The target was the TonB C-terminal domain-containing protein from Sphingomonas.

Target sequence: MILLAALLLQLQAPPAPAPAPVIAPPPADWTQLPDLPLARHWPSGASLSPFVQAEVAAGRCAAAQRGSDGYVLRVDLAVLIDNAGTVRRIVPRAIGCPTVEQYSAGIVSRVTRDNVPTPQSDTWYRTALTFSWKD

Starting minibinder sequence: MYLIYRVEMKSEETAEKTKKDLRDSLYAFPLLRFEMEDDPDDPRIAGIIASFPTPEVLEHIMDSILYDEDGEPVPGVKKVELLGRVLQ

Backbone model:
């Protein structure tokens, strides 16, 4: 009876989101972070660019660079992996495009699954995603 | 926007590890608000509520947590059901 009432209460109103654990931010200088070692290369490809292209085209993101026959947008990210091989944090560098930044974090989450070594101690890595599309 | 999921784990023996792995994946996104609750009657079942301001980004993040690159549920998860999409 008590467990059923608690379950019904949860279904009638969304529960409050759980607080995130406190994790220290990445070091300020990312140039000294080791590159994220991916066993399988994740290609920057057209299948991942339509969302980014749409954000740039809508004027919500000014971070794309003009290339020879199109646009290129780079997102740098810092990734914390603990000594059990768990990805603890994915932090995109701020480029003034919050949607593209968080979209990039989602890609990194997917590509790191079963695709990184387990470090001997909790380690911040750097990585980058490059989106490109033609006019 | 809120997304509400019911997640069924493959076995009772691995359910606690799988739930922990899902919580760790959710926590990797510091701007994601979420809650994960165990089903009171079945240890293989959990509910997840997640929120982020941009709907397409929230859907993308949750897909990255719940599904592998082939679109199959992540290891240890048997089934994922989207129970609700609240745009408020």
């Amino acid at each position: 009876m008590i467990l059923l009432a608690a379950l019904l209460l949860q279904l009638q109103a969304p529960p409050a989101p759980a607080p995130a654990p406190v994790i220290a931010p990445p070091p300020a200088d990312w140039t000294q972070l080791p590159d994220l070692p991916l066993a399988r290369h994740w290609p920057s490809g057209a299948s991942l660019s339509p969302f980014v292209q749409a954000e740039v085209a809508a004027g919500r993101c000014a971070a794309a660079q003009r290339g020879s026959d199109g646009y290129v947008l780079r997102v740098d990210l810092a990734v914390l992996i603990d000594n059990a091989g768990t990805v603890r944090r994915i932090v995109p560098r701020a480029i003034g495009c919050p949607t593209v930044e968080q979209y990039s974090a989602g890609i990194v989450s997917r590509v790191t699954r079963d695709n990184v070594p387990t470090p001997q101690s909790d380690t911040w890595y750097r990585t980058a995603l490059t989106f490109s599309w033609k006019d | 926007m809120y997304l509400i999921y019911r997640v069924e784990m493959k076995s009772e023996e691995t359910a606690e590890k799988t739930k922990k792995d899902l919580r760790d994946s959710l926590y990797a996104f510091p701007l994601l608000r979420f809650e994960m609750e165990d089903d009171p009657d079945d240890p293989r079942i959990a509910g997840i509520i997640a929120s982020f301001p941009t709907p397409e980004v929230l859907e993308h993040i949750m897909d990255s947590i719940l599904y592998d690159e082939d679109g199959e549920p992540v290891p240890g998860v048997k089934k994922v059901e989207l129970l609700g999409r609240v745009l408020q």

All structures and outcomes here reflect how a prediction model saw the interface, and none was measured in a lab.

## Step 1: D24Q

D24Q ranked lower than the starting design. Asp24, in the binder's first helix, lay against target Thr86 and formed a salt bridge with target Arg88. Gln24 touched both residues but had no charge to pair with the arginine. Binder Lys20 also ceased to sit near the like-charged Arg88, but any relief from that repulsion was apparently outweighed by the loss of the salt bridge.

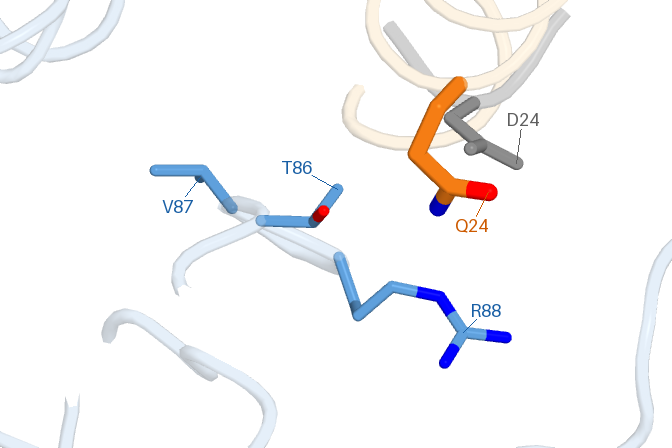
D24Q beside target Thr86, Val87 and Arg88, with the old side chain in gray, the new one in orange and target residues in blue. These views use one predicted model apiece and draw its polar contacts as dashes; the text follows the consensus of the predictions, so the two can differ.

## Step 2: V57S

The V57S mutation was computed to be unfavorable relative to the starting design. Val57, in the binder's second helix, nestled among target Phe51, Thr99 and Gln102, whereas the smaller, polar serine reached only Gln102. Binder His60 also lost its contact with target Gly106 and its hydrogen bond to the target's Ile107 backbone. New contacts from binder Asp39 to target Leu3 and binder Ile61 to target Gln102 seemingly could not compensate.

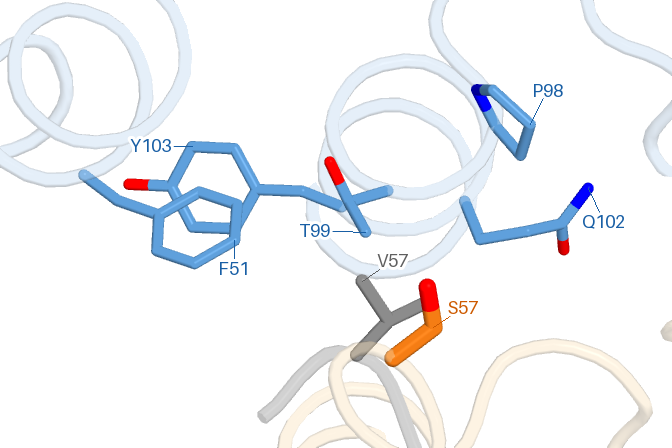
V57S among target Phe51, Thr99, Gln102 and Tyr103.

## Step 3: K20D

With K20D, the binder ranked lower than the starting design. Lys20, in its first helix, placed a positive charge near target Arg88, so an acidic replacement might have seemed a natural match. However, Asp20 could not be placed with confidence, and the contacts left the result unexplained.

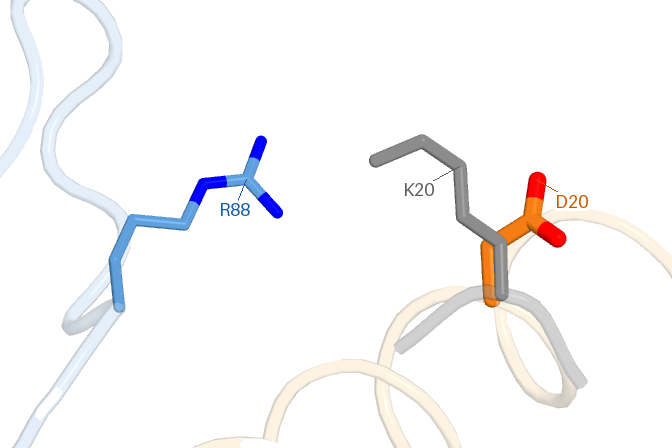
K20D shown with target Arg88.

## Step 4: V57H

V57H ranked far lower than the starting design. The binder's valine had fitted against target Phe51, Thr99 and Gln102, while the histidine variant had no reliable bound arrangement. A larger, more polar ring may have been hard to accommodate there. Together with the serine result, this suggested a preference for a compact hydrophobic side chain.

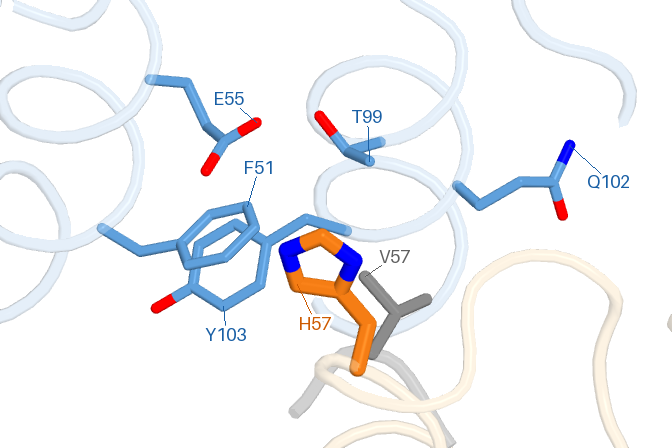
The V57H variant laid onto the earlier design's pose, near target Phe51, Glu55, Thr99, Gln102 and Tyr103.

## Step 5: F29Y

Compared with the starting design, F29Y was computed to be strongly unfavorable. Binder Phe29, in the loop after the first helix, rested on Ala105, Gly106 and Ser109 of a target helix. Such small residues can let an aromatic ring lie close to the backbone. Tyrosine added only a hydroxyl, yet its placement was uncertain, perhaps because that group lacked room or a hydrogen-bonding partner.

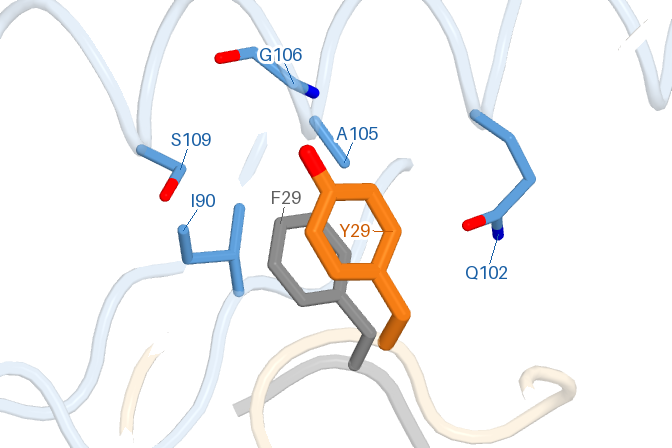
F29Y with target Ile90, Ala105, Gly106 and Ser109.

## Step 6: F29A

F29A left the binder ranked far lower than the starting design. Alanine removed the ring that had covered target Ala105, Gly106 and Ser109, and the prediction no longer settled on a dependable pose. Since both trimming the side chain and adding a hydroxyl were costly, this patch appeared to need phenylalanine's combination of size and nonpolar character.

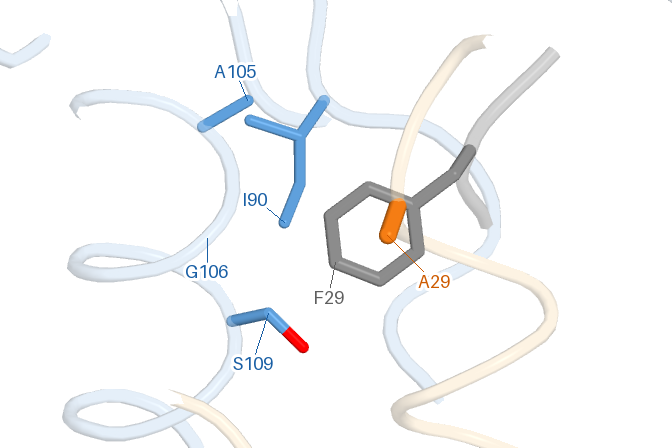
F29A next to target Ile90, Ala105, Gly106 and Ser109.

## Step 7: I61V

I61V ranked far higher than the starting design and was carried forward. Binder Ile61, in the second helix, only grazed target Gln102, as did the shorter valine. Elsewhere, binder Thr54 gained a contact with target Pro98 and binder Glu56 with target Thr99. Binder Val57 lost touch with target Gln102, and binder His60 gave up its hydrogen bond to the target's Ile107 backbone. The smaller side chain may have let the helix settle differently, but these shifts did not clearly account for so large a gain.

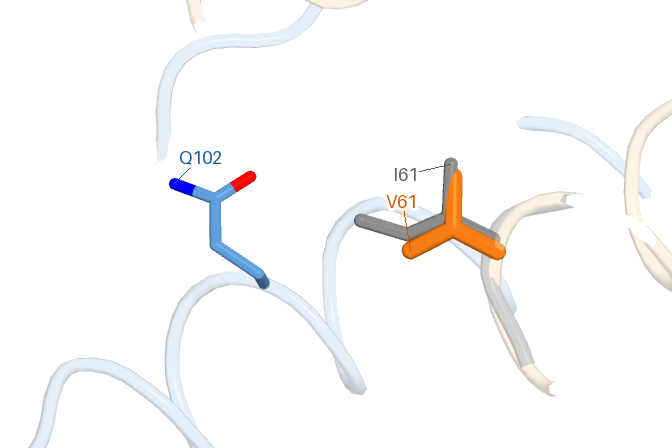
I61V alongside target Gln102.

## Step 8: F52W

F52W was computed to be highly unfavorable against the best design so far, which now carried I61V. Both phenylalanine and tryptophan at this binder loop position leaned on target Gln102. With tryptophan, though, the recently gained contacts of binder Thr54 and Glu56 with target Pro98 and Thr99 disappeared. The bulkier ring may have nudged this stretch of the binder away from the target helix.

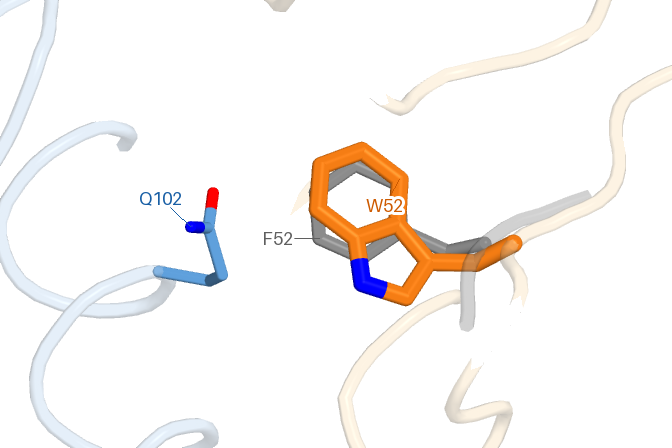
F52W shown with target Gln102.

## Step 9: A28V

A28V ranked about level with the best design so far and was not kept. Ala28, in the binder's first helix, touched target Ile90 and shared a backbone-to-backbone hydrogen bond with it. Valine preserved both and also reached target Val87, Arg88 and Arg89. Binder Val57 picked up target Tyr103, but binder Asp24 parted from target Thr86 and binder Val74 from target Arg113. The gains and losses plausibly canceled out.

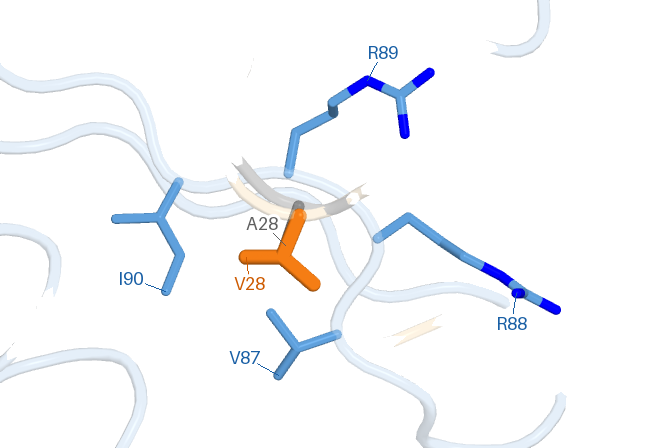
A28V beside target Val87, Arg88, Arg89 and Ile90.

## Step 10: D63Y

The D63Y variant ranked far lower than the best design so far. Asp63, in the binder's second helix, had used its backbone to hydrogen-bond with target Arg110. Tyrosine could in principle do the same, but its position was too uncertain to interpret. Losing a negative charge near the arginine, or adding a bulky ring, might have been responsible.

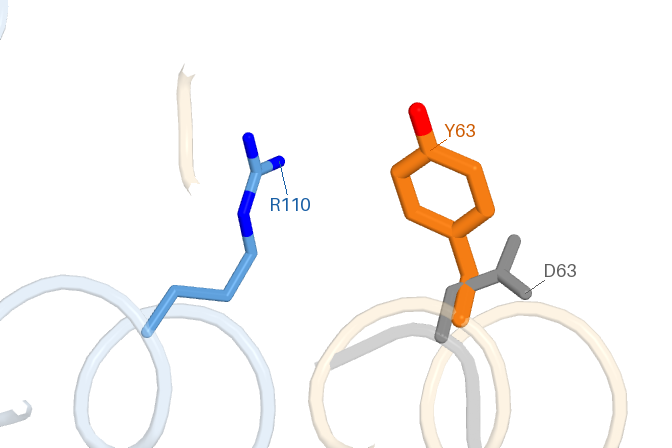
D63Y near target Arg110.

## Step 11: A28W

A28W was computed to be strongly unfavorable relative to the best design so far. Binder Ala28 had sat close enough to a target strand to hydrogen-bond with the Ile90 backbone, while the tryptophan variant gave no trustworthy pose. Valine had been tolerated here, so the site probably had room for a small branched group but not for a large indole ring.

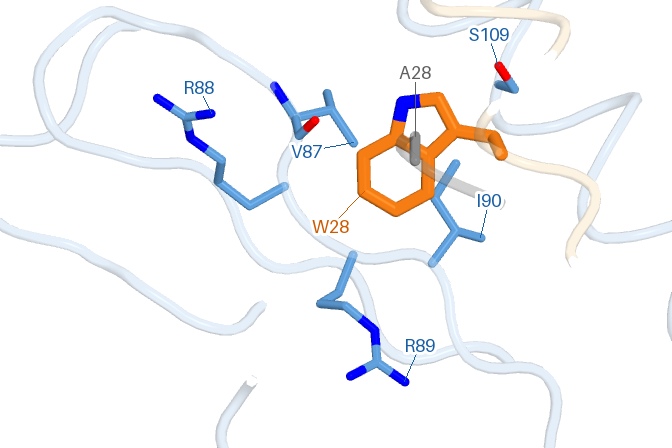
A28W with target Val87, Arg88, Arg89, Ile90 and Ser109.

## Step 12: L31Q

L31Q made no clear difference in rank, and the best design so far retained leucine. Binder Leu31, in a loop, only brushed target Gln102, and glutamine did likewise. With so little of the side chain engaged, it seemed to matter little whether it was hydrophobic or polar.

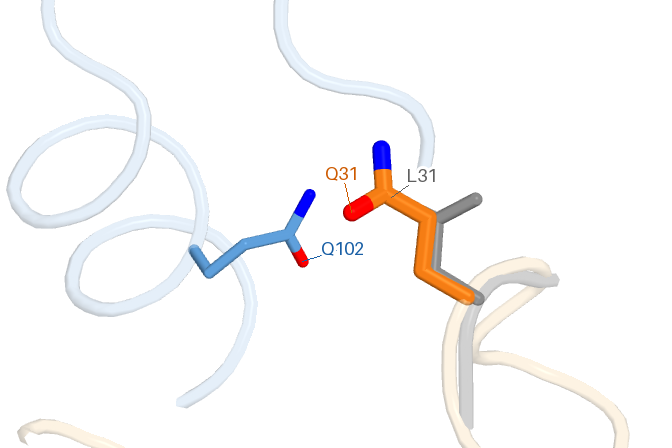
L31Q alongside target Gln102.

## Step 13: T54F

T54F ranked higher than the best design so far and was kept along with I61V. Binder Thr54, in the loop before the second helix, had touched target Pro98 and Thr99. Phenylalanine stayed on Pro98 and exchanged Thr99 for Gln102, while binder Val57 gained contacts with target Gln102 and Tyr103. Aromatic rings often stack well on proline, and that pairing, with a closer fit around Val57, likely contributed.

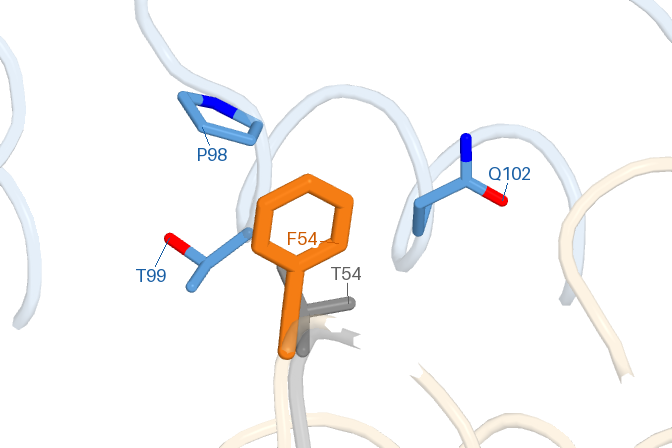
T54F among target Pro98, Thr99 and Gln102.

## Step 14: S64F

S64F was computed to be favorable and joined I61V/T54F in the best design so far. Ser64, in the binder's second helix, had touched target Gly106 and Arg110. Phenylalanine kept these contacts and the hydrogen bond from its backbone to target Arg113, and extended to target Leu48, Tyr103 and Ile107. The backbone of binder Tyr67 also gained a hydrogen bond to target Arg110.

In exchange, binder Asp68 lost its salt bridge with target Arg113, and binder Glu69 drew back from target Arg110. Covering a hydrophobic patch beyond serine's reach probably outweighed those losses.

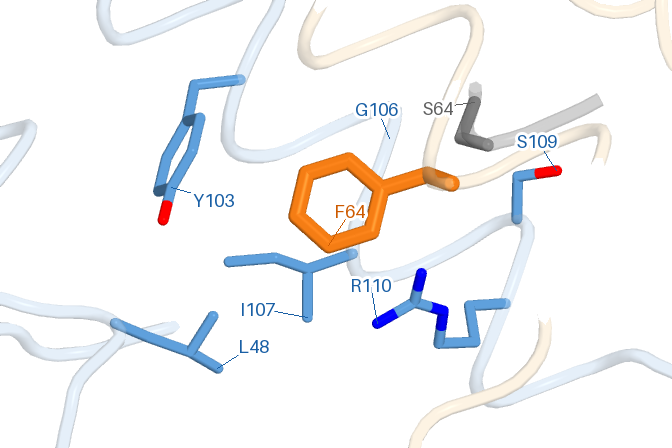
S64F with target Leu48, Tyr103, Gly106, Ile107 and Arg110.

## Step 15: A28W

A28W, this time added to I61V/T54F/S64F, ranked far lower than the best design so far. Binder Ala28 had still held its contact and backbone hydrogen bond with target Ile90, and tryptophan again left the pose unresolved. The phenylalanines added elsewhere apparently did nothing to ease the likely crowding beside the target strand.

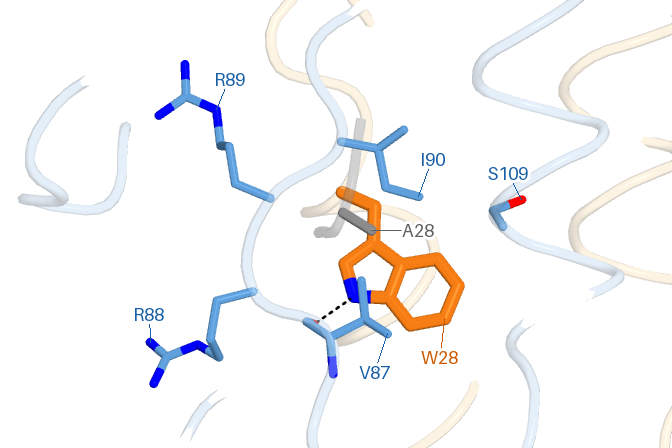
A28W next to target Val87, Arg88, Arg89, Ile90 and Ser109.

## Step 16: I49T

I49T was computed to be roughly neutral against the best design so far and was not adopted. Neither isoleucine nor threonine at this position in the binder's third strand made a consistent contact with the target. Both are beta-branched and suit strands, which may be why the swap was tolerated.

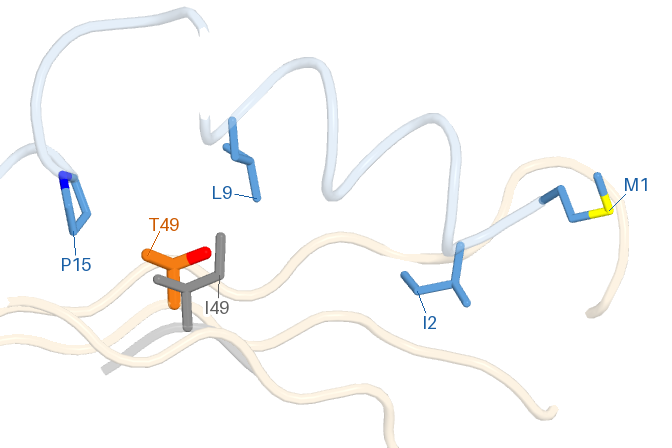
I49T shown with target Met1, Ile2, Leu9 and Pro15.

## Step 17: E35L

With E35L, the binder ranked about the same as the best design so far, so glutamate stayed. Glu35, in the binder's second strand, had no lasting target partner, whereas leucine met target Gln10. Binder Tyr2, Ile4 and Pro40 also gained contacts with target Leu11, Leu7 and Ile2, respectively. All of these lay in the target's N-terminal stretch, which may be too flexible to offer a useful hold.

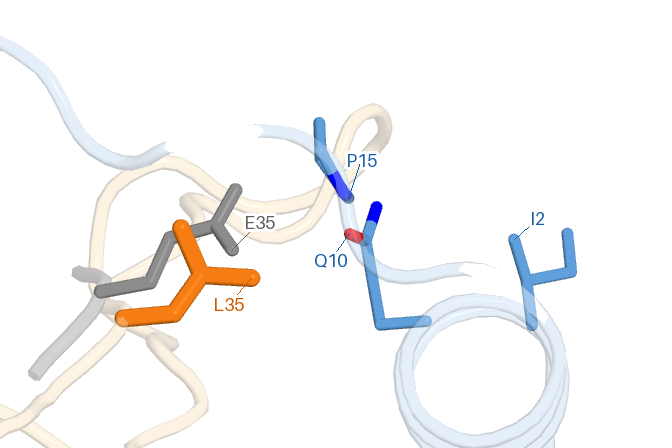
E35L with target Ile2, Gln10 and Pro15.

## Step 18: E69F

E69F ranked on a par with the best design so far and was not carried forward. Binder Glu69, in a loop, had only skimmed target Arg110. Phenylalanine lay against target Trp42, Pro43, Arg110 and Val111, and binder Asp68 regained its salt bridge with target Arg113. The contacts did not reveal why this broader footprint brought no benefit.

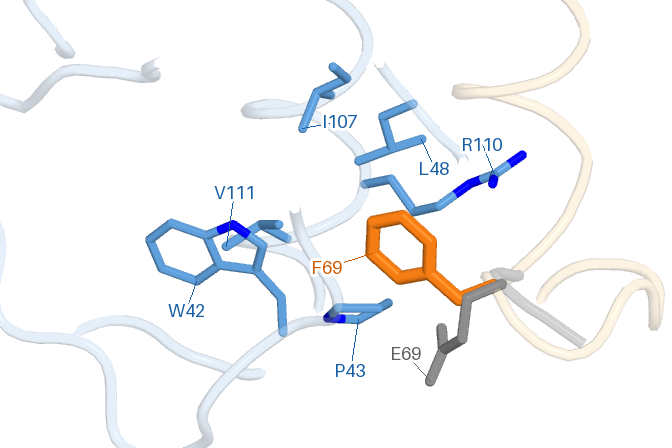
E69F among target Trp42, Pro43, Arg110 and Val111.

## Step 19: D39F

The computed effect of D39F was about neutral, leaving the best design so far unchanged. Binder Asp39 sat in a loop without a persistent target contact, and phenylalanine made only glancing contact with target Leu4. The ring probably buried too little surface to matter.

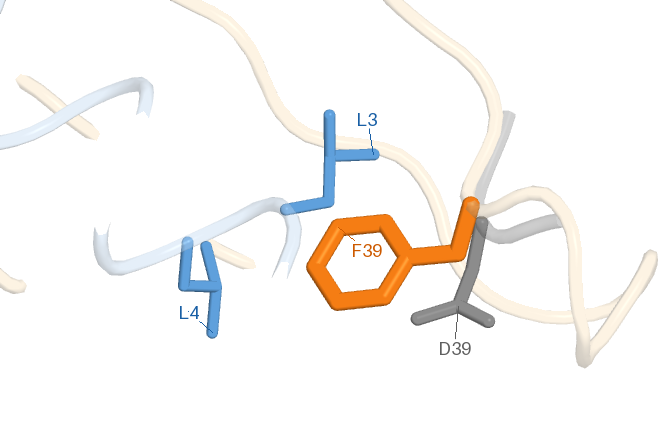
D39F beside target Leu3 and Leu4.

## The resulting design

The best design overall was I61V/T54F/S64F, which ranked far higher than the start and had a confidently predicted interface.

Final sequence: MYLIYRVEMKSEETAEKTKKDLRDSLYAFPLLRFEMEDDPDDPRIAGIIASFPFPEVLEHVMDFILYDEDGEPVPGVKKVELLGRVLQ

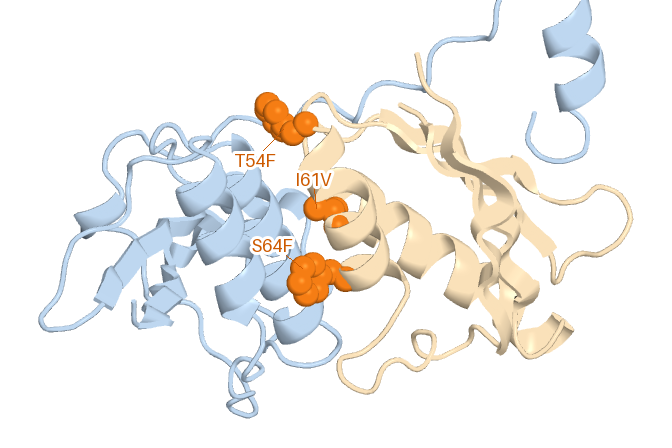
The whole final complex, with the target in pale blue, the binder in pale orange and the I61V/T54F/S64F side chains as orange spheres.

The predictions favored a binder that covered the target's helical surface from Pro98 to Arg110 with well-fitted nonpolar side chains. Phenylalanine suited binder position 29 over target Ala105, Gly106 and Ser109, position 52 against target Gln102, position 54 on target Pro98, and position 64 against target Leu48, Tyr103 and Ile107. Compact valines were preferred at binder positions 57 and 61, although the reason at 61 remained unclear. Along the target strand, the favored binder residues were an acidic Asp24 to pair with target Arg88, and a small alanine or valine at position 28, whose backbone bonded to target Ile90.

The binder mutations to avoid, as predicted, were tryptophan at 28 or 52, tyrosine or alanine at 29, and serine or histidine at 57, as well as K20D, D24Q and D63Y. Extra hydrophobic contact from binder positions 35, 39 and 69 earned no clear gain, so the predictions favored a close fit on the target's central helix and neighboring strand over simply enlarging the interface.